# Mutations in a helical minibinder against the ferric uptake regulation protein

The starting design is a 68-residue minibinder that lays two helices against a mostly helical patch of the bacterial ferric uptake regulation protein. Every structure and binding effect described here comes from computation rather than measurement.

Target sequence: MSTQEKKSYILHELKRHGCRITSQRQILIDIILQDECCTCKEIYYQAVKSDPTMGMATVYRMVRTLEEAGLIKRKNLYQIQCGERSA

Starting binder: SLEELMRKLNSLRRQMERELRQMLNQFEREARENGATEESLLDNARIIREFMKDYASRFAQIIEEALQ

Predicted structure:
């Protein structure tokens, strides 16, 4: 699946779960699809480059929403040890 | 050195306090705009719990490095 096809699928599934798609949530989805961040903090720091008003709670909430909808797994976030050393 | 340990701990503490304040302010804005429900308050608490786990790990690492 292409990145654009993955994004369309994620957006469809989020809407089906009652999630409103804001511009900030789209920014977070784009960052997560790059598969370069391993922690919510790293996602947050990338996101504020695009939107300085991004809140950390927004990041934590999006990751949990995606995980609960089965669209991501925390293993992917933890398997790329990008400066955090959780077990 | 002890001075270096205290500097690292205080720097991390200040960072944590800034970020926590931002989250609490965000929660207050959302409650004012959308109303607070039991579900939203529980969601906020879960977010704070994960945030605190992340920082507890970082504090522990600094302390462990200073002990040995």
């Amino acid at each position: 699946m292409s990145t654009q096809e993955k994004k369309s699928y994620i957006l469809h599934e989020l809407k089906r779960h009652g999630c409103r798609i804001t511009s900030q949530r789209q920014i977070l989805i784009d960052i997560i699809l790059q598969d370069e961040c391993c922690t919510c903090k790293e996602i947050y720091y990338q996101a504020v480059k695009s939107d300085p008003t991004m809140g950390m709670a927004t990041v934590y909430r999006m990751v949990r929403t995606l995980e609960e909808a089965g669209l991501i797994k925390r293993k992917n976030l933890y398997q790329i040890q990008c400066g955090e050393r959780s077990a | 050195s002890l001075e270096e340990l205290m500097r690292k701990l205080n720097s991390l503490r200040r960072q944590m306090e800034r970020e926590l304040r931002q989250m609490l302010n965000q929660f207050e804005r959302e409650a004012r705009e959308n109303g607070a429900t039991e579900e939203s308050l529980l969601d906020n608490a879960r977010i704070i719990r994960e945030f605190m786990k992340d920082y507890a790990s970082r504090f522990a690492q600094i302390i462990e490095e200073a002990l040995q």

On the binder's first helix, E19 and M23 rest against target M56, while M23, Q26 and F27 gather around target A57. Q26 also touches target G55 and hydrogen-bonds to target T58, and Q22 hydrogen-bonds to target Y44. Further along, E30 forms a salt bridge with target R61.

On the second helix, I47 sits among target A57, Y60 and R61. Binder E50 and F51 flank that tyrosine, and D54 hydrogen-bonds to it. D43 pairs with target R64. Two binder arginines lie near like charges: R46 beside target R64, and R58 beside target K41.

Each candidate is compared with the incumbent, meaning the best design so far. Mutations are always in the binder, and target residues are labelled as such.

## Candidate 1: E50->D

With E50->D, computed binding goes up. The shorter acid on the second helix still leans against target Y60, and D54, a turn away, now settles against that ring too. Removing one methylene may leave more room around the tyrosine while preserving the negative charge. D50 is carried forward.

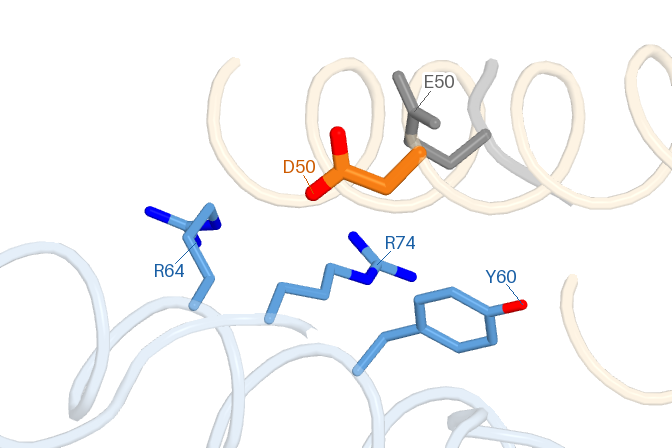
E50->D beside target Y60, R64 and R74, with the old side chain in gray, the new one in orange and target residues in blue. These views use one predicted model apiece and draw its polar contacts as dashes; the text follows the consensus of the predictions, so the two can differ.

## Candidate 2: F27->R

F27->R scores far below the incumbent. The phenylalanine covers target A57 from the first helix, whereas the arginine variant cannot be placed reliably on the target, so its contacts are unknown. A plausible reading is that a long cation suits neither the small nonpolar alanine nor nearby target R61. F27 stays.

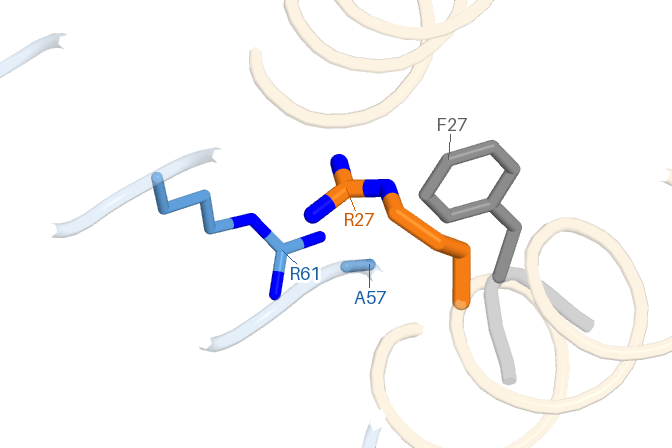
F27->R laid onto the earlier design's pose, with target A57 and R61.

## Candidate 3: D43->W

The modelled interaction gets much weaker with D43->W. In the incumbent, this second-helix aspartate bridges to both target R61 and R64. Tryptophan removes the charge and adds a bulky ring, and no dependable binding arrangement emerges. Either change could be responsible, and the aspartate is kept.

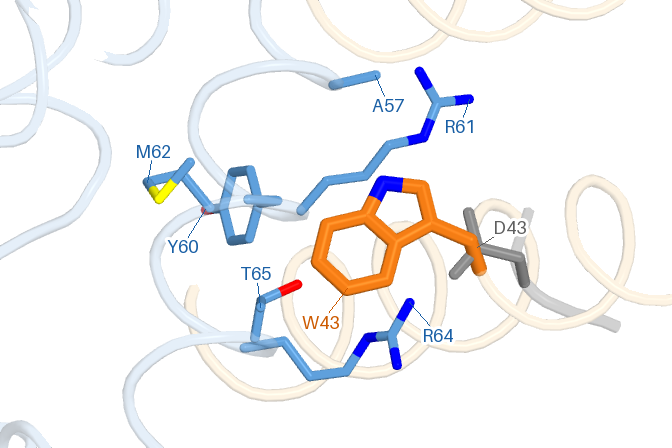
D43->W superimposed on the earlier design's pose, among target residues including Y60, R61 and R64.

## Candidate 4: I47->V

I47->V ranks better and becomes the incumbent, with D50 retained. Valine touches the same target residues as isoleucine, A57, Y60 and R61, and on the other helix Q26 picks up contact with target G55. Both side chains are nonpolar and beta-branched, so the likely benefit is fit: one carbon fewer at this central position may let the helices seat more comfortably.

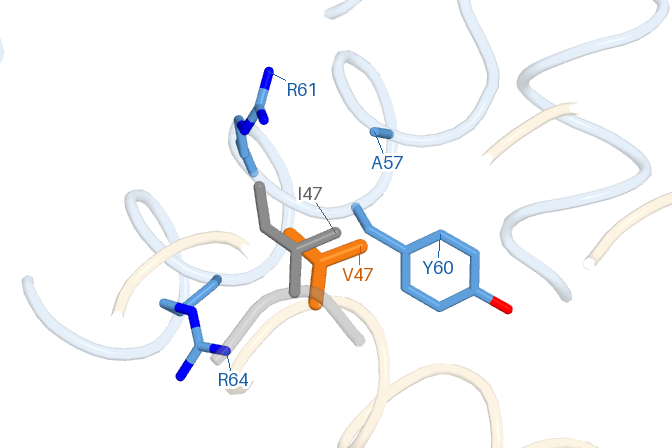
I47->V among target A57, Y60, R61 and R64.

## Candidate 5: E30->Q

Computed binding goes down with E30->Q. The glutamate's salt bridge to target R61 gives way to a glancing contact, and Q26 no longer rests against target A57. Glutamine is nearly the same size as glutamate, which points to the missing charge as the cause. E30 remains.

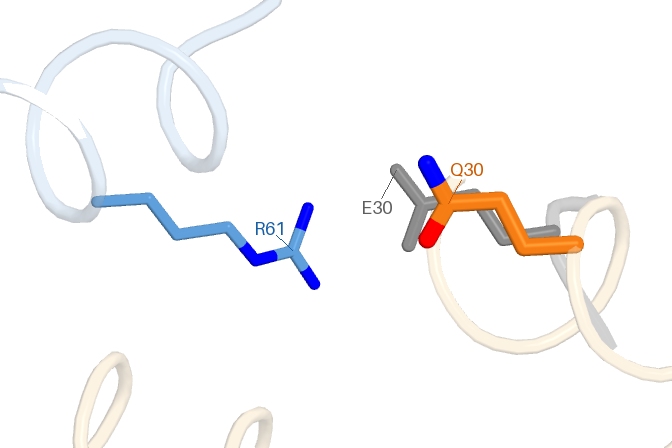
E30->Q next to target R61.

## Candidate 6: D43->Q

D43->Q scores below the incumbent and is dropped. Aspartate pairs with target R61 here, while glutamine finds no lasting partner on the target. Both neutral replacements at this position have now cost something, suggesting that the charge matters and that tryptophan's bulk adds a further penalty.

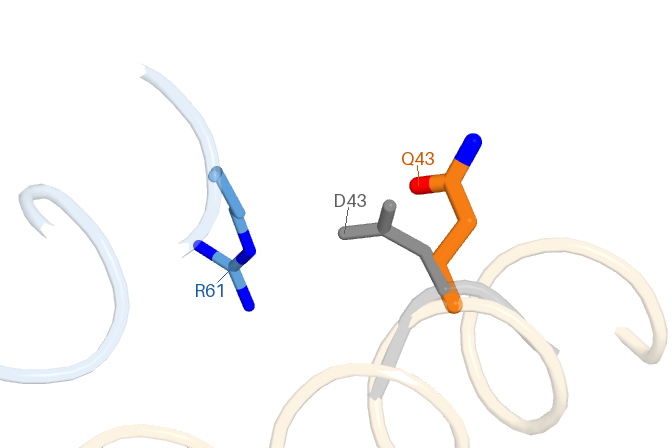
D43->Q shown with target R61.

## Candidate 7: F51->Y

F51->Y leaves the ranking about where it is. Either ring on the second helix lies against target Y60, and the added hydroxyl gains no evident partner. Q26 loses its contacts with target G55 and A57, including a backbone hydrogen bond to the latter, and the contacts do not explain why this costs so little. The incumbent keeps F51.

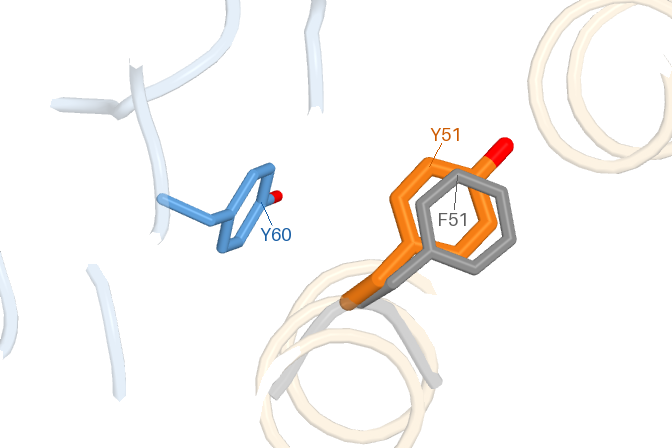
F51->Y beside target Y60, with the old binder laid onto the new pose.

## Candidate 8: D54->L

With D54->L, computed binding falls sharply. This second-helix aspartate touches target Y60, hydrogen-bonds to it and forms a salt bridge with R74 in a target loop. Leucine has a similar branched shape and still touches the ring, but it can make neither polar interaction. A salt bridge between E19 and target K41 also disappears. Nonpolar contact alone seems a poor substitute here, so D54 stays.

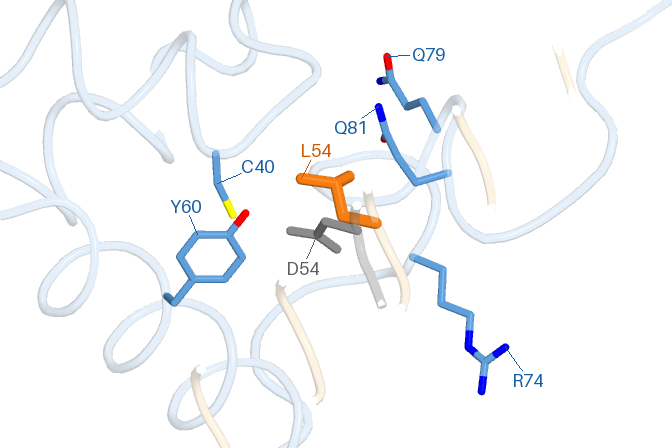
D54->L with target C40, Y60, R74, Q79 and Q81.

## Candidate 9: M23->I

M23->I scores above the incumbent and joins D50 and V47. Methionine lies against target M56 and A57, whereas isoleucine keeps target M56 and reaches target Y60. A compact, less flexible side chain may fit this nonpolar patch better. Elsewhere, Q15 loses a hydrogen bond to target K41, but R58 also moves away from that lysine, which could ease some repulsion.

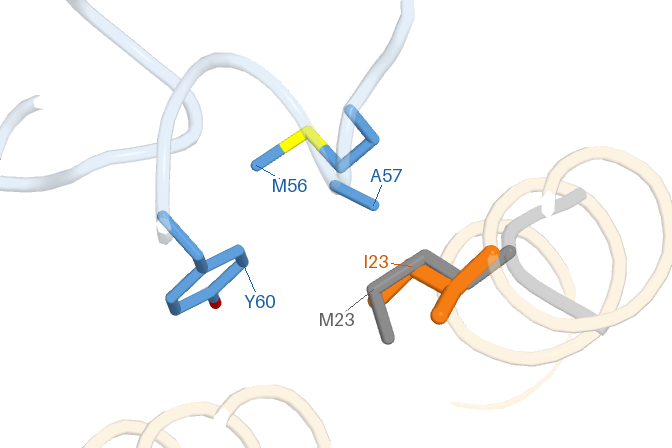
M23->I against target M56, A57 and Y60.

## Candidate 10: R46->W

R46->W ranks worse. Both the arginine and the tryptophan lie against target R64 from the second helix, so the contacts offer no clear explanation. Removing a positive charge beside a target arginine looks attractive on paper, but this aromatic replacement does not pay off, and R46 is retained.

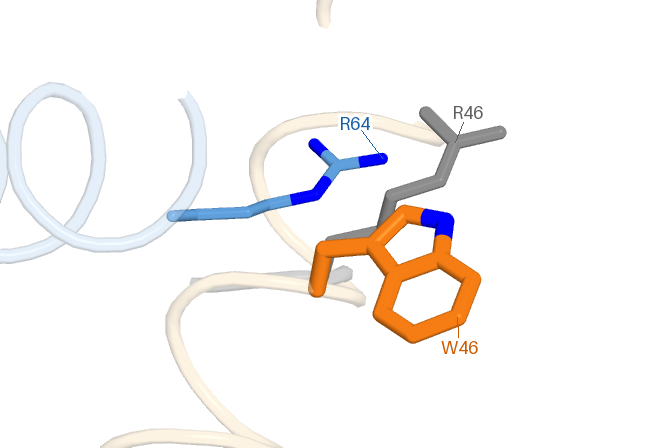
R46->W alongside target R64.

## Candidate 11: Q26->H

Q26->H makes the modelled interaction far weaker. From the first helix, glutamine nestles against target G55 and A57 and hydrogen-bonds to target T58 and to the backbone of target M56 and A57. With histidine, the binder has no trustworthy placement. Backbone groups have little freedom to adjust, and a rigid ring probably cannot reproduce the reach and geometry of the amide. Q26 is kept.

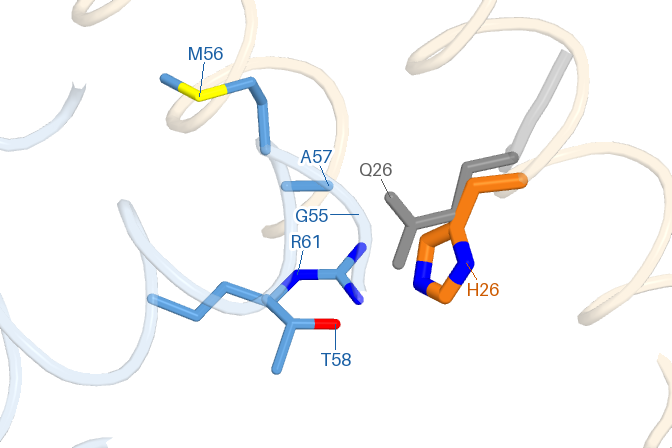
Q26->H with target G55, M56, A57, T58 and R61.

## Candidate 12: F51->Y

On an incumbent that now includes I23, F51->Y again scores about level. The ring stays against target Y60 while its surroundings shift. D54 gains contact with that tyrosine as I23 loses it, D50 loses a salt bridge to target R64, and R58 approaches target K41. The position appears to accept either aromatic residue, and F51 stays.

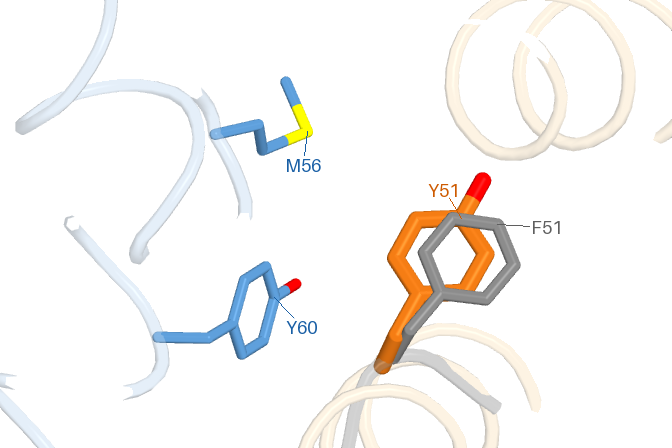
F51->Y near target M56 and Y60.

## Candidate 13: E30->Q

E30->Q, repeated with I23 present, again ranks worse and is set aside. This time glutamine hydrogen-bonds to target R61 in place of the salt bridge. D54 gains contact with target Y60 and a bridge to target R74, while I23 leaves the tyrosine and R58 nears target K41. The same outcome in two backgrounds suggests that a neutral amide cannot replace the charge, even when it reaches the arginine.

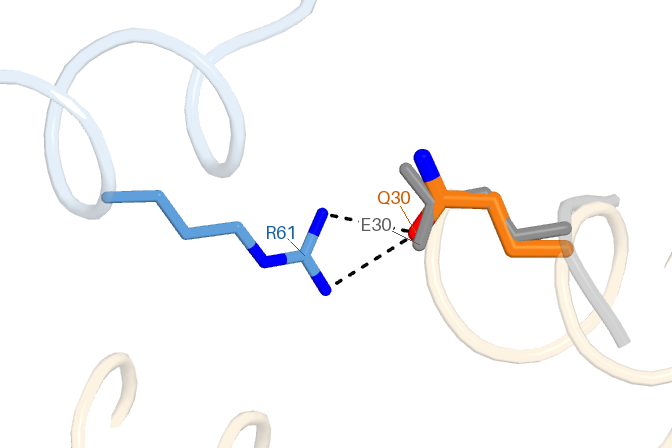
E30->Q shown with target R61.

## Candidate 14: L2->R

Computed binding is essentially unchanged by L2->R. The position lies at the start of the first helix, where neither side chain makes sustained contact with the target. R46 comes closer to the like charge of target R64, with no apparent cost. The mutation is not carried forward.

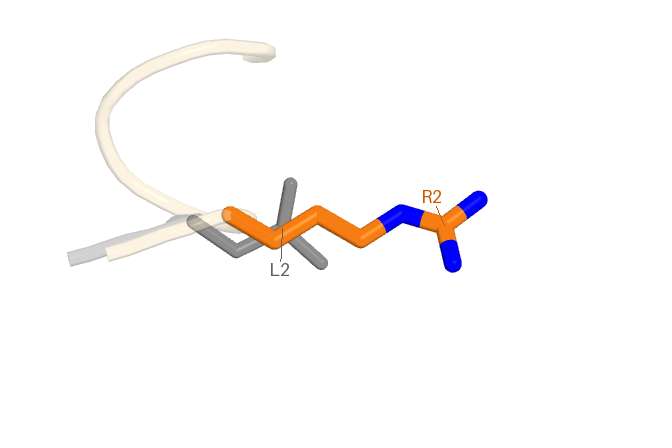
L2->R, with no target residue close enough to be drawn.

## Candidate 15: Q61->K

Q61->K ranks alongside the incumbent, which stays in place. Binder position 61 is late in the second helix, and neither glutamine nor lysine engages the target consistently. The added charge presumably matters little because it has no regular partner.

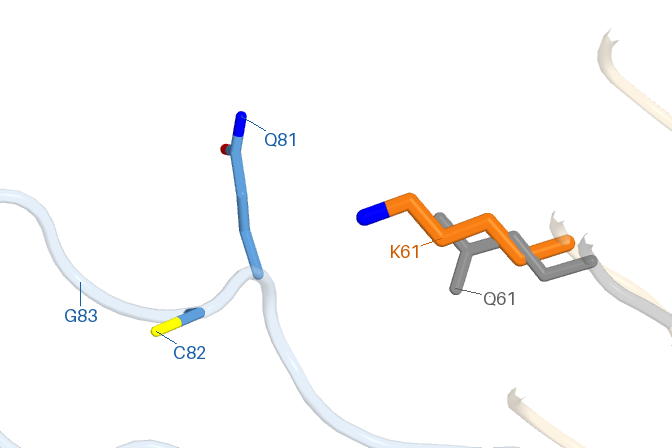
Binder Q61->K with target Q81, C82 and G83.

## Candidate 16: E19->D

The modelled interaction gets stronger with E19->D, and it is carried forward. The aspartate keeps the first helix's contact with target M56 and adds a salt bridge to target K41. Glutamate makes that bridge in an earlier incumbent, so the shorter acid may simply present the charge more favorably.

The gain comes amid other shifts. D54 rather than I23 now leans on target Y60, D50 loses its bridge to target R64, and R58 sits near target K41 again.

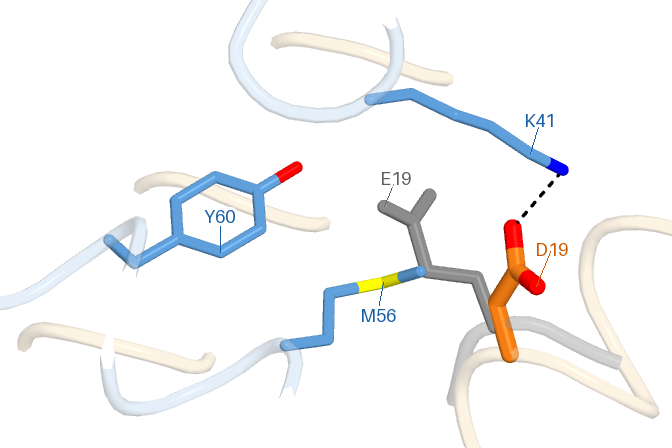
E19->D with target K41, M56 and Y60.

## Candidate 17: F27->Q

F27->Q scores below the incumbent. By now the phenylalanine only grazes target A57 and R61, and glutamine makes no persistent target contact. Q22 gains a hydrogen bond to the backbone of target M56 and binder S57 meets target Y78, but both D43 and N44 lose their polar links to target R61. Taken with the arginine result, this suggests that the nonpolar ring helps organize that region despite its light direct contact. F27 remains.

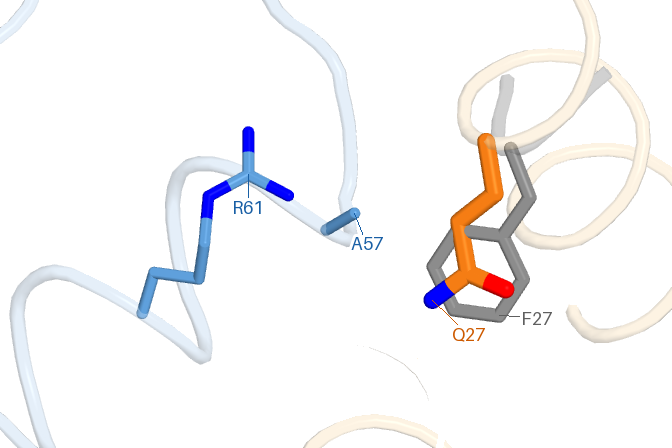
F27->Q beside target A57 and R61.

## Candidate 18: K53->Y

With K53->Y, computed binding holds about steady. The second-helix lysine sits near the like charge of target R74, while tyrosine has no regular contact with the target. R58 also moves away from target K41. Relieving these pairings brings no clear benefit, perhaps because flexible, solvent-exposed charges repel only weakly. K53 is kept.

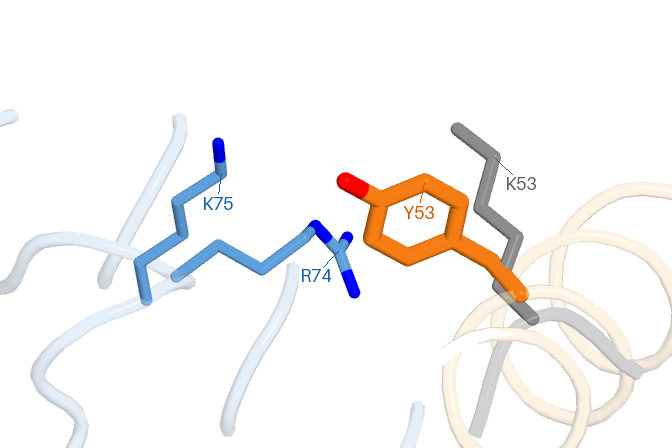
K53->Y near target R74 and K75.

## The final design and what the target wants

The best design of the series is candidate 16, which carries E19->D/M23->I/I47->V/E50->D and ranks far better than the start.

Final binder: SLEELMRKLNSLRRQMERDLRQILNQFEREARENGATEESLLDNARVIRDFMKDYASRFAQIIEEALQ

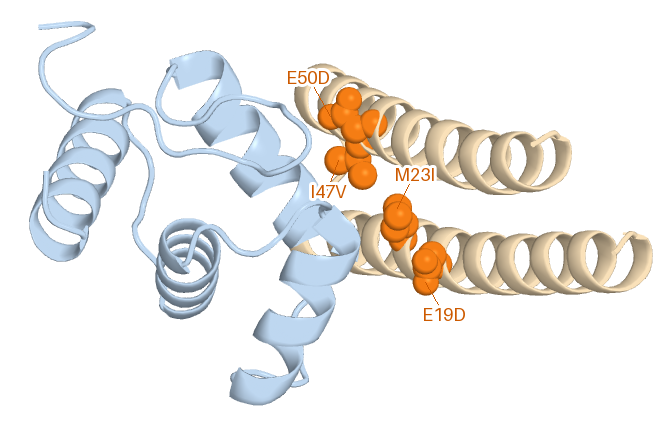
The whole final complex, with the target in pale blue, the binder in pale orange and the side chains of E19->D/M23->I/I47->V/E50->D as orange spheres.

The predictions favor a compact nonpolar center over target M56, A57 and Y60. Isoleucine is preferred to methionine at binder position 23, and valine to isoleucine at 47. Position 51 accepts phenylalanine or tyrosine, while 27 does better with phenylalanine than with either polar replacement. Beside this center, glutamine at 26 supplies hydrogen bonds to the target backbone and to target T58. Q22 and N44 add hydrogen bonds to target Y44 and R61 respectively, although neither is tested by mutation.

Around the center, the predictions favor acids facing the target's basic residues: D19 at target K41, E30 at target R61, D43 at target R61 and R64, and D54 at target R74, where it also bonds to target Y60. At binder positions 19 and 50, aspartate ranks above glutamate. Every retained mutation preserves the side chain's chemical class while shortening its reach.

The changes to avoid, by these predictions, are neutral replacements for the acids at 30, 43 and 54, histidine at 26, arginine or glutamine at 27, and tryptophan at 46. The mutations at noncontacting binder positions 2 and 61, like the removal of the positive charge at 53, do little for computed binding.